# Fitting a minibinder to a Streptomyces carrier domain

The binder covers a mostly helical face of a carrier domain-containing protein from Streptomyces, where hydrophobic side chains lie beside polar and charged ones. Every structure here is computed, and every outcome is a prediction drawn from those structures rather than a measurement.

Target sequence: MEAQEEIERWVLSVCEKIGLRAADVNADFFEAGGNSLAAMKIISQAEETFGEDALPPDDLFSRSTVREIAACILANSGRAPVTSES

Starting 70-residue binder: QEAFFFSADDRSLRFLIRFAERLAEEFPEEFREKFRRAIEEARERGMTAKEFWRAIKEIFRAYDEEQERQ

Co-folded model of the target and the binder:
């Protein structure tokens, strides 16, 4: 089971809901149209879904592709994967 | 002497302040004032990056709750 791939799909769905043009996991959050409010929205949703500090803002601004965002969430939310890592 | 350890925390705090400044402009007056207050406190009293970020998250959460109330 690929927790990374599940989180990548989640990130893409949030991007779509926010109105960004993120076509796949190589899309960059800010090149797709993300701004500070969009960043706060995805950070907040990440915390609601995966736990506190799942997506710190400096990490988002430094590593901002969908793949990188998902990797950050996976790494920071240690307890989020419920299917294969517990 | 401060040059020895202008640390990852200080760099993170400066980033978060800049982020909060940009973020605040997207919000109504009431919430902009809350962001400004938090930024002033961080600059004047020396918050950690964690403390400041927590304050920013609480302001956003209050905004989000108000939007759901509508």
């Amino acid at each position: 089971m690929e927790a990374q791939e599940e989180i990548e799909r989640w990130v893409l769905s949030v991007c779509e809901k926010i109105g960004l043009r993120a076509a796949d996991v190589n899309a960059d959050f800010f090149e797709a149209g993300g701004n500070s409010l969009a960043a706060m929205k995805i950070i907040s949703q990440a915390e609601e879904t995966f736990g506190e500090d799942a997506l710190p803002p400096d990490d988002l601004f430094s590593r901002s592709t969908v793949r990188e965002i998902a990797a950050c969430i996976l790494a920071n939310s240690g307890r989020a994967p419920v299917t294969s890592e517990s | 002497q401060e040059a020895f350890f202008f640390s990852a925390d200080d760099r993170s705090l400066r980033f978060l302040i800049r982020f909060a400044e940009r973020l605040a402009e997207e919000f109504p007056e009431e919430f902009r004032e809350k962001f400004r207050r938090a930024i002033e406190e961080a600059r004047e009293r020396g918050m950690t990056a964690k403390e400041f970020w927590r304050a920013i998250k609480e302001i956003f959460r209050a905004y989000d709750e108000e939007q759901e109330r509508q």

Each step makes substitutions in the template, the best binder so far, and is judged against it.

## The central patch and its acidic rim

Q: In the binder's first helix, F19 rests on target S36, A39, M40 and F61, R22 grazes S36 and F61, and E26 touches L37. May I ask whether F19L/R22K/E26K reduces the predicted hold on the target?

A: Yes, greatly, and no reliable bound arrangement emerges. Losing the broad aromatic ring is a plausible cause, but the substitutions cannot be separated.

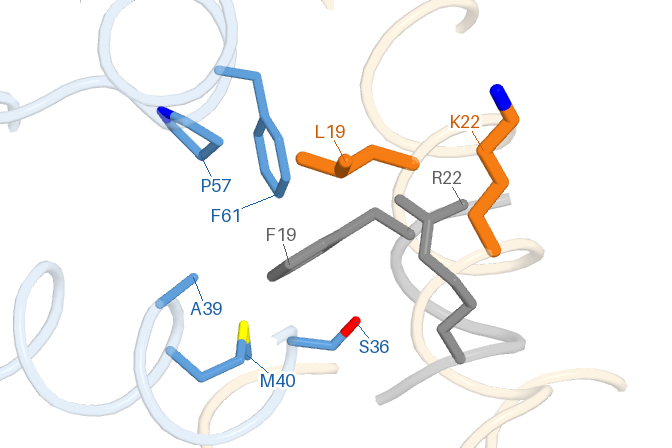
F19L and R22K near target S36, A39, M40, P57 and F61, with old side chains gray, new ones orange and target residues blue. In every panel, a dashed line is a polar contact in that particular model; a bond that most other predictions lack is treated as absent in the text.

Q: Binder K57, in the third helix, lies against target M40 and forms a salt bridge with E47. Is K57T expected to increase affinity?

A: No, a decrease is expected. Threonine only brushes those residues, and binder F15 loses target P57. Although binder K50 gains a bridge to target D53 and binder I56 meets M40, these apparently cannot replace lysine's reach and charge.

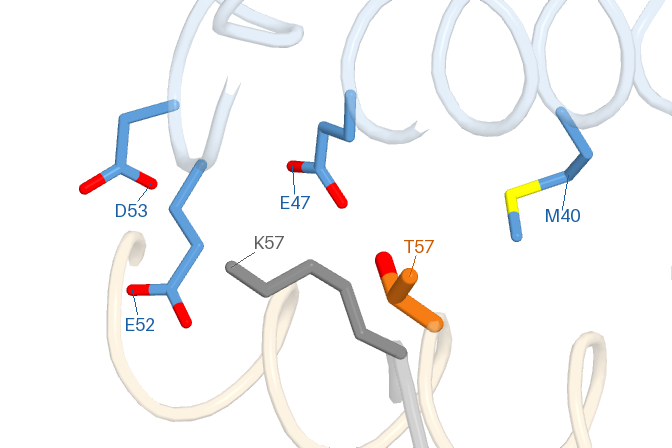
K57T with target M40, E47, E52 and D53.

Q: Binder S12, early in the first helix, just reaches target D58. Is S12R predicted to strengthen or weaken binding?

A: It is predicted to strengthen it. The long, positive arginine forms a salt bridge with D58, which likely explains the gain. S12R joins the template.

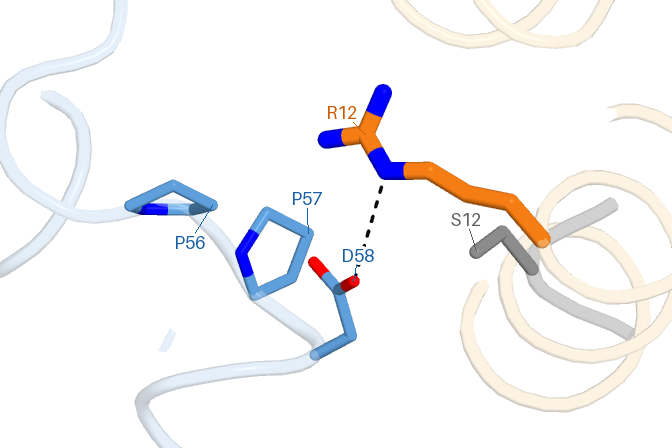
S12R with target P56, P57 and D58.

Q: Binder R12 pairs with target D58, R22 skims S36, and K57 touches M40 while bridging to E47 and E52. For predicted binding, is R12K/R22M/K57L an upgrade or a downgrade?

A: A large downgrade. K12 keeps its bridge and M22 still skims S36, but L57 meets M40 and S44 with no charge to offer. Despite new bridges from binder K50 and R54, the first helix loses contacts at F15 and E26. As with threonine, the missing charge at 57 is a likely contributor.

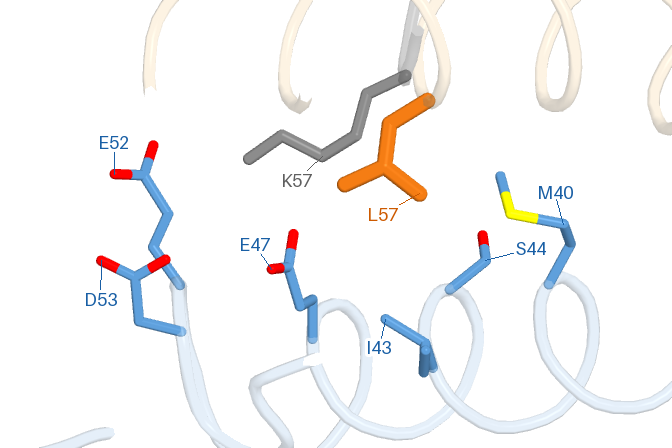
K57L with target M40, I43, S44, E47, E52 and D53.

## The hydrophobic surface and its borders

Q: Binder F15, in the first helix, covers target P57, D58 and F61, while F60, in the third, covers M40, K41 and S44. Does F15Y/F60L loosen the modelled hold?

A: Yes, severely, leaving no dependable model of the complex. An added hydroxyl at 15 or a lost ring at 60 could each spoil the fit.

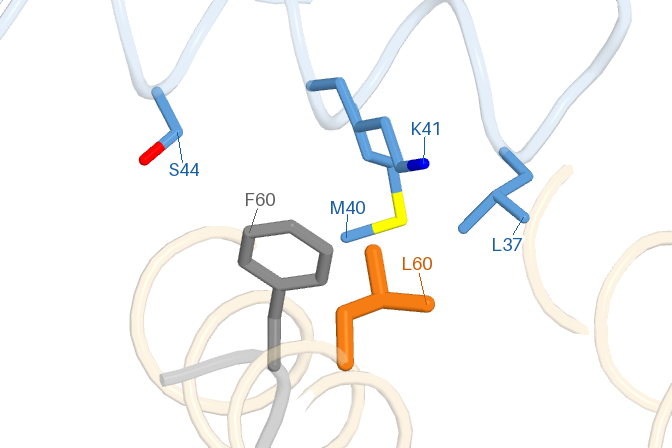
F60L with target L37, M40, K41 and S44.

Q: Binder F19 nestles among target S36, A39, M40, P57 and F61, and E26 touches L37. Is F19E/E26D expected to raise affinity?

A: No, a steep fall is expected, and the binder cannot be placed with confidence. Burying glutamate's charge in a hydrophobic patch is probably costly, though the shorter D26 may contribute.

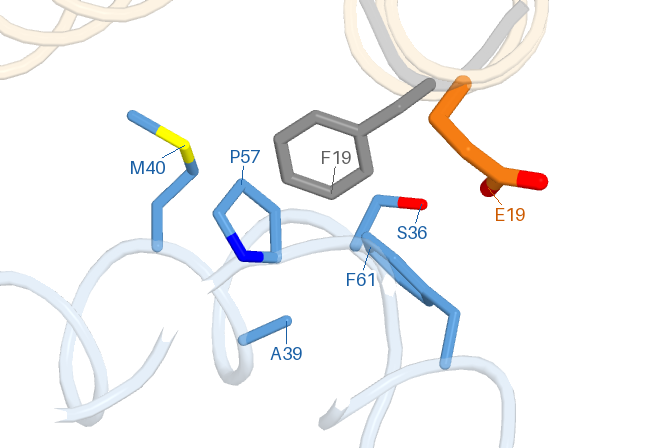
F19E with target S36, A39, M40, P57 and F61.

Q: Binder R22 makes only glancing contact with target S36. Is R22L predicted to strengthen or weaken binding?

A: Neither; predicted binding stays about the same, and the template stands. L22 makes a backbone hydrogen bond to S36, and binder K57 settles against target E47. Arginine's charge seems dispensable here.

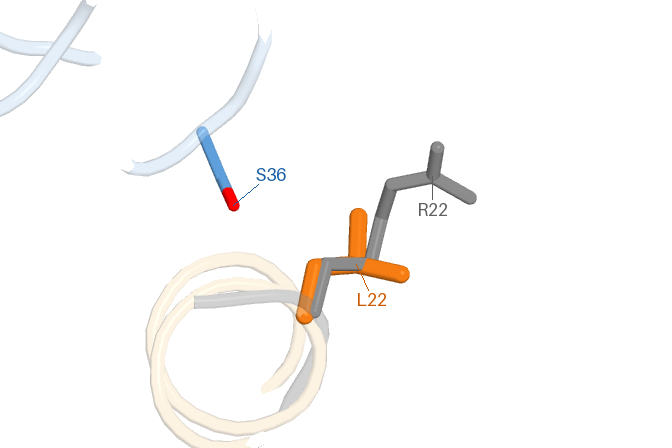
R22L with target S36.

Q: Binder F27, in the loop after the first helix, leans on target L37, while D64, in the third helix, has no lasting contact. Is F27L/D64E a predicted upgrade or downgrade?

A: An upgrade, and both enter the template. L27 only grazes L37, but binder F60 now meets it, and E64 just reaches target K41. The smaller leucine may make room, or the longer acid may suit that lysine; neither is tested alone.

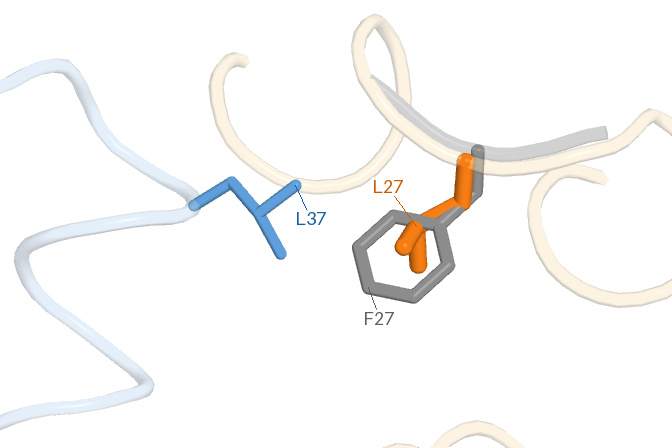
F27L with target L37.

Q: Binder F19 fills the central patch, E26 touches target L37, and W53, in the third helix, covers M40, I43 and P57. Might F19L/E26L/W53L reduce the predicted hold?

A: Yes, drastically, with no trustworthy bound position. Leucine is hydrophobic, but probably too small to replace the rings flanking target M40.

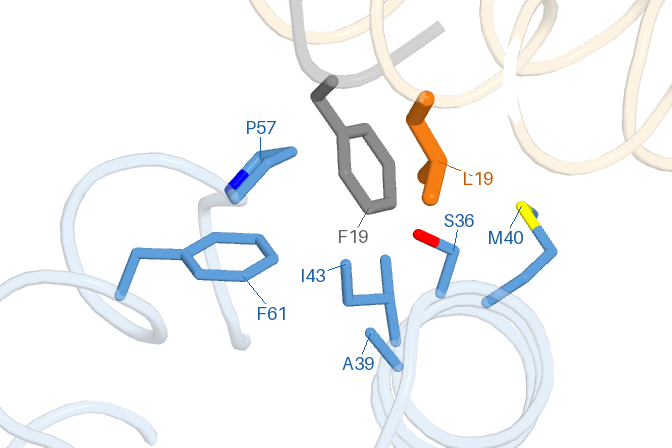
F19L with target S36, A39, M40, I43, P57 and F61.

Q: Binder F19 still spans target S36, A39, M40, P57 and F61. Is F19W expected to increase affinity?

A: No, a large decrease is expected. Tryptophan keeps those partners and adds I43, while binder K57 regains target M40, so the contacts do not explain the loss. Together with the leucine and glutamate variants, this suggests a site suited to phenylalanine's particular size and shape.

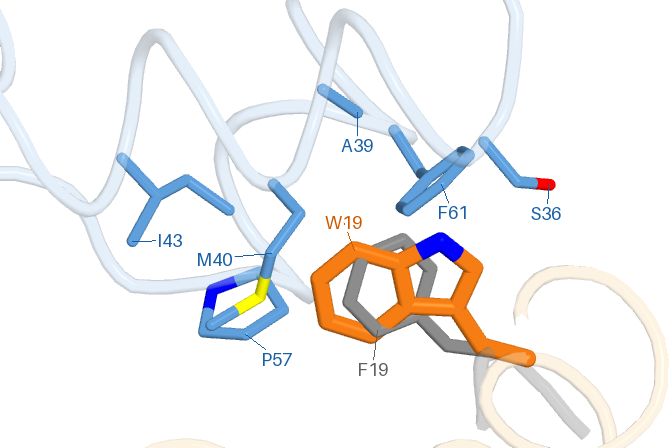
F19W with target S36, A39, M40, I43, P57 and F61.

## The periphery and the M40 helix

Q: Binder Q1, at the chain's start, and K50, in the third helix, have no steady partners, while R22 skims target S36. Is Q1S/R22S/K50R predicted to strengthen or weaken binding?

A: It is predicted to strengthen it, and all three pass into the template. S1 stays free, S22 hydrogen-bonds to S36, and R50 forms a salt bridge with target D53. Either polar link could account for the gain.

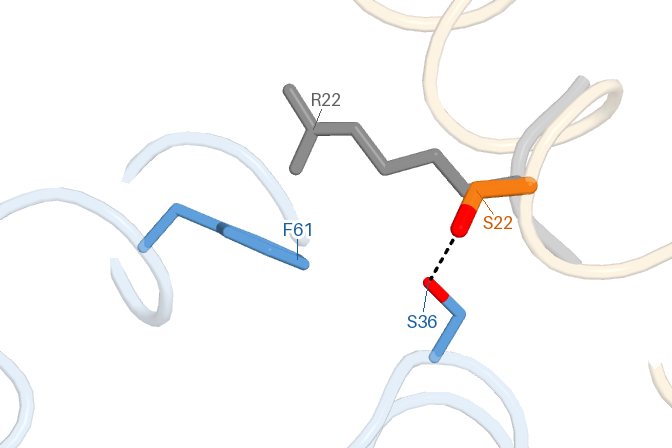
R22S with target S36 and F61.

Q: Binder F6, in the opening loop, makes no lasting target contact. For predicted binding, is F6L an upgrade or a downgrade?

A: Neither; it is a sideways move and is not kept. Leucine also stays clear of the target, presumably why it matters little.

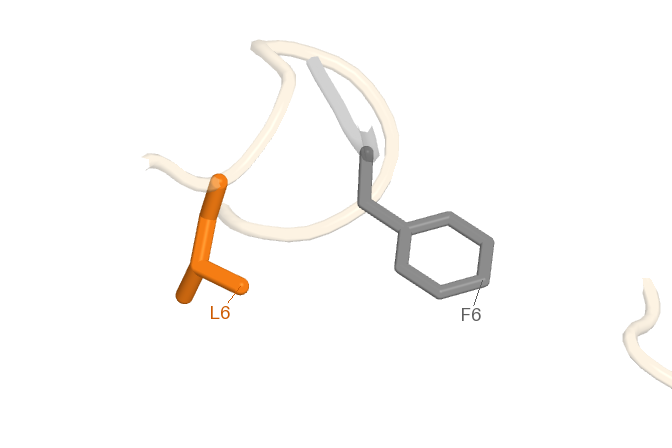
F6L, with the old binder overlaid on the new pose and no target residue near enough to draw.

Q: Binder L23, in the first helix, contacts target S36, L37 and M40, K57 bridges to E47 and E52, and E64 brushes K41 and S44. Does L23M/K57A/E64Y weaken the modelled hold?

A: Yes, greatly. M23 keeps its partners, but A57 merely grazes M40 and Y64 loses touch. Binder F15 and F19 slip off target P57, despite new contacts from binder R54 and I56. Losing K57 again accompanies a decline, though the other substitutions may share the blame.

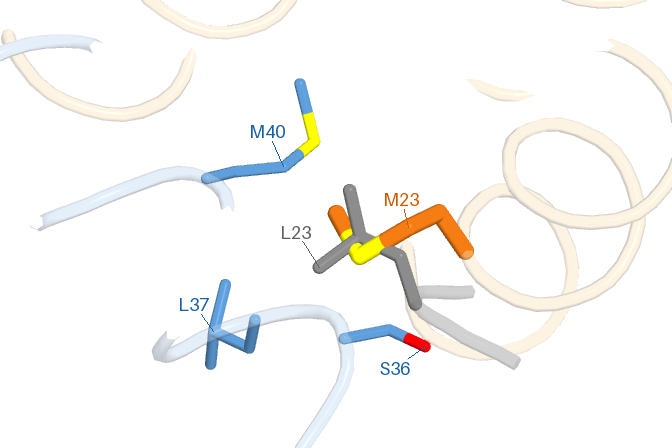
L23M with target S36, L37 and M40.

## The edge beside target L37

Q: Binder E26 touches target L37, while binder K34 (second helix) and M47 (a loop) have no steady partners. Is E26L/K34L/M47E expected to increase affinity?

A: No, essentially no change is expected, and the template stays. L26 spreads over target N35, S36 and L37, while the others remain uninvolved. Its tolerance here suggests that the lost rings drove the earlier F19L/E26L/W53L result.

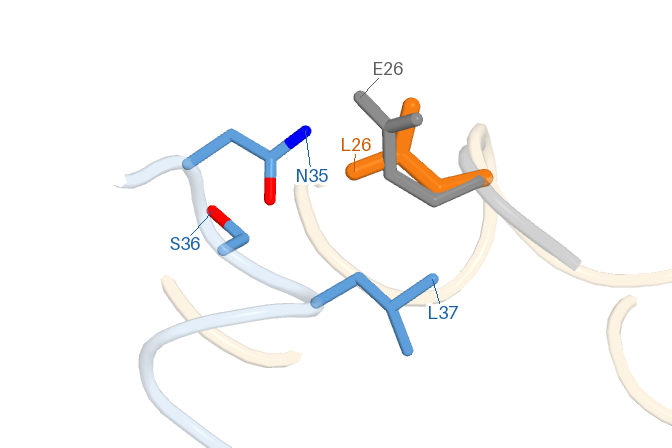
E26L with target N35, S36 and L37.

Q: Binder S7, in the opening loop, is clear of the target, and E26 rests on target L37. Is S7R/E26L predicted to strengthen or weaken binding?

A: Neither; the prediction is about level, so nothing carries forward. R7 finds no partner, L26 again covers N35, S36 and L37, and binder K57 leans on target E47. A positive charge without a partner seems to add little.

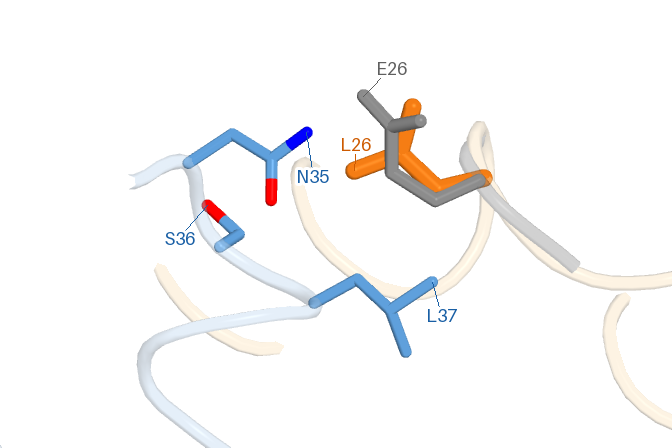
E26L beside target N35, S36 and L37.

Q: Binder E26 has target L37 as its partner. Is E26H a predicted upgrade or downgrade?

A: A sideways move, so glutamate stays. Histidine reaches target N35 as well as L37, while binder F60 loses target K41. This edge may be exposed enough to accept quite different side chains.

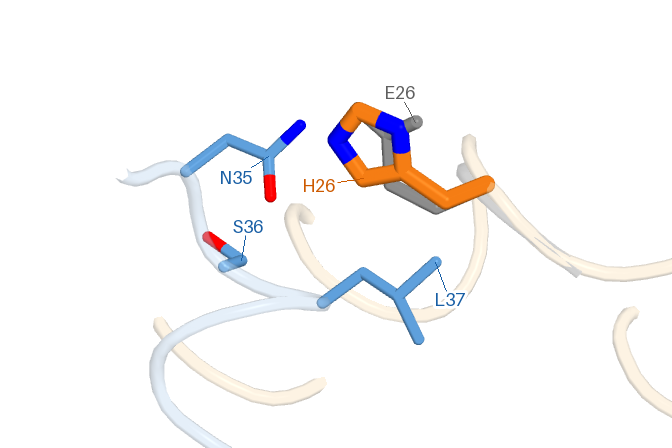
E26H with target N35, S36 and L37.

Q: Binder F4 (opening loop) and D10 (first helix) lack steady contacts, while E26 meets target L37. May I ask whether F4A/D10A/E26L reduces the predicted hold?

A: No, it is about unchanged, as is the template. L26 covers N35, S36 and L37, and neither alanine engages the target, so the trimmed side chains probably contributed little.

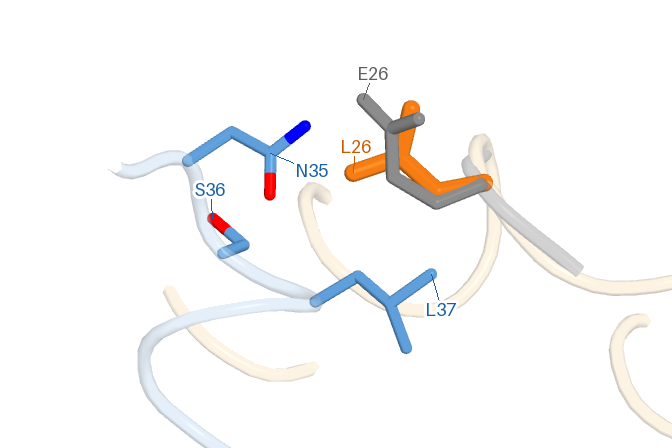
E26L near target N35, S36 and L37.

Q: Binder E26 lies against target L37, while R32 (second helix) and Q67 (third helix) make no lasting contact. Is E26L/R32E/Q67E expected to raise affinity?

A: No real change is expected, and none is retained. L26 touches N35 and L37, and the new glutamates appear too remote to matter.

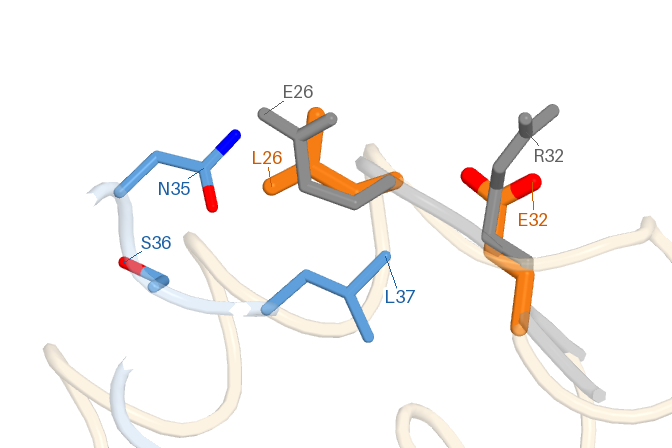
E26L and R32E, with target N35, S36 and L37.

Q: Binder L13 (first helix) and E40 (second helix) have no steady partners, and E26 touches target L37. Is L13M/E26L/E40R predicted to strengthen or weaken binding?

A: Neither; predicted binding is much the same, and the template stands. M13 and R40 stay off the interface, and L26's wider contact with N35, S36 and L37 again brings no evident benefit.

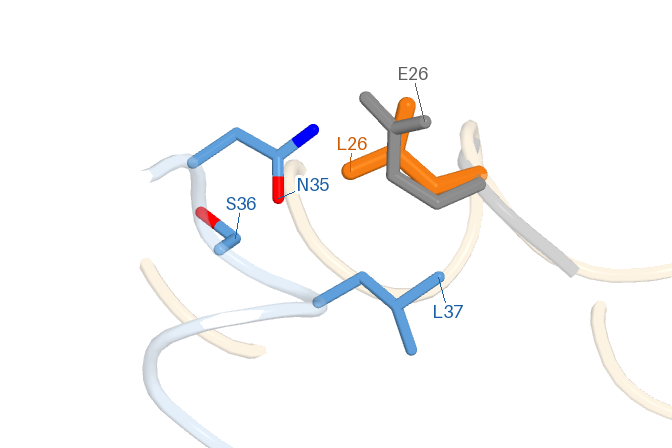
E26L against target N35, S36 and L37.

## The whole interface

The best design carries Q1S/S12R/R22S/F27L/K50R/D64E. It is predicted to bind far better than the start, with a confidently modelled interface.

Final sequence: SEAFFFSADDRRLRFLIRFAESLAEELPEEFREKFRRAIEEARERGMTAREFWRAIKEIFRAYEEEQERQ

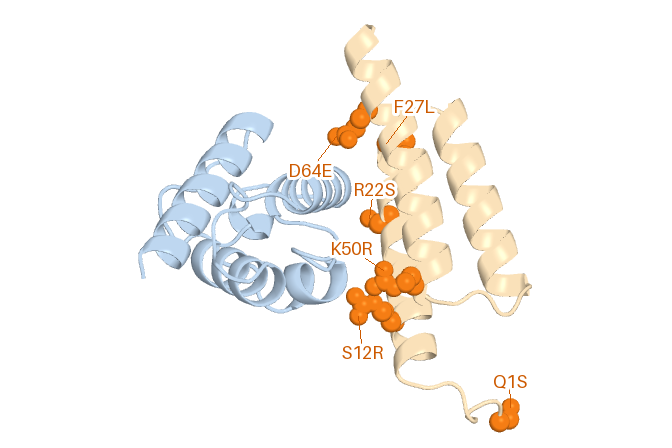
The final complex, with the target pale blue, the binder pale orange and side chains that differ from the start as orange spheres.

The predictions favor a closely fitted hydrophobic center over target L37, M40, I43, P57 and F61. Binder F15, L16, F19, L23, W53 and F60 supply it, with the clearest evidence for phenylalanine at 19.

Around that center, they favor long, positive side chains facing the target's acids: binder R12 to D58, K57 to E47 and E52, and R50 to D53. R50 earns its place only as part of a group, as do the small, hydrogen-bonding S22 beside target S36 and the L27/E64 pair.

They disfavor replacing F19, even with a larger ring, removing the charge at 57, and the combinations that disturb F15, W53 or F60. Extra hydrophobic contact at binder position 26 brings no predicted gain.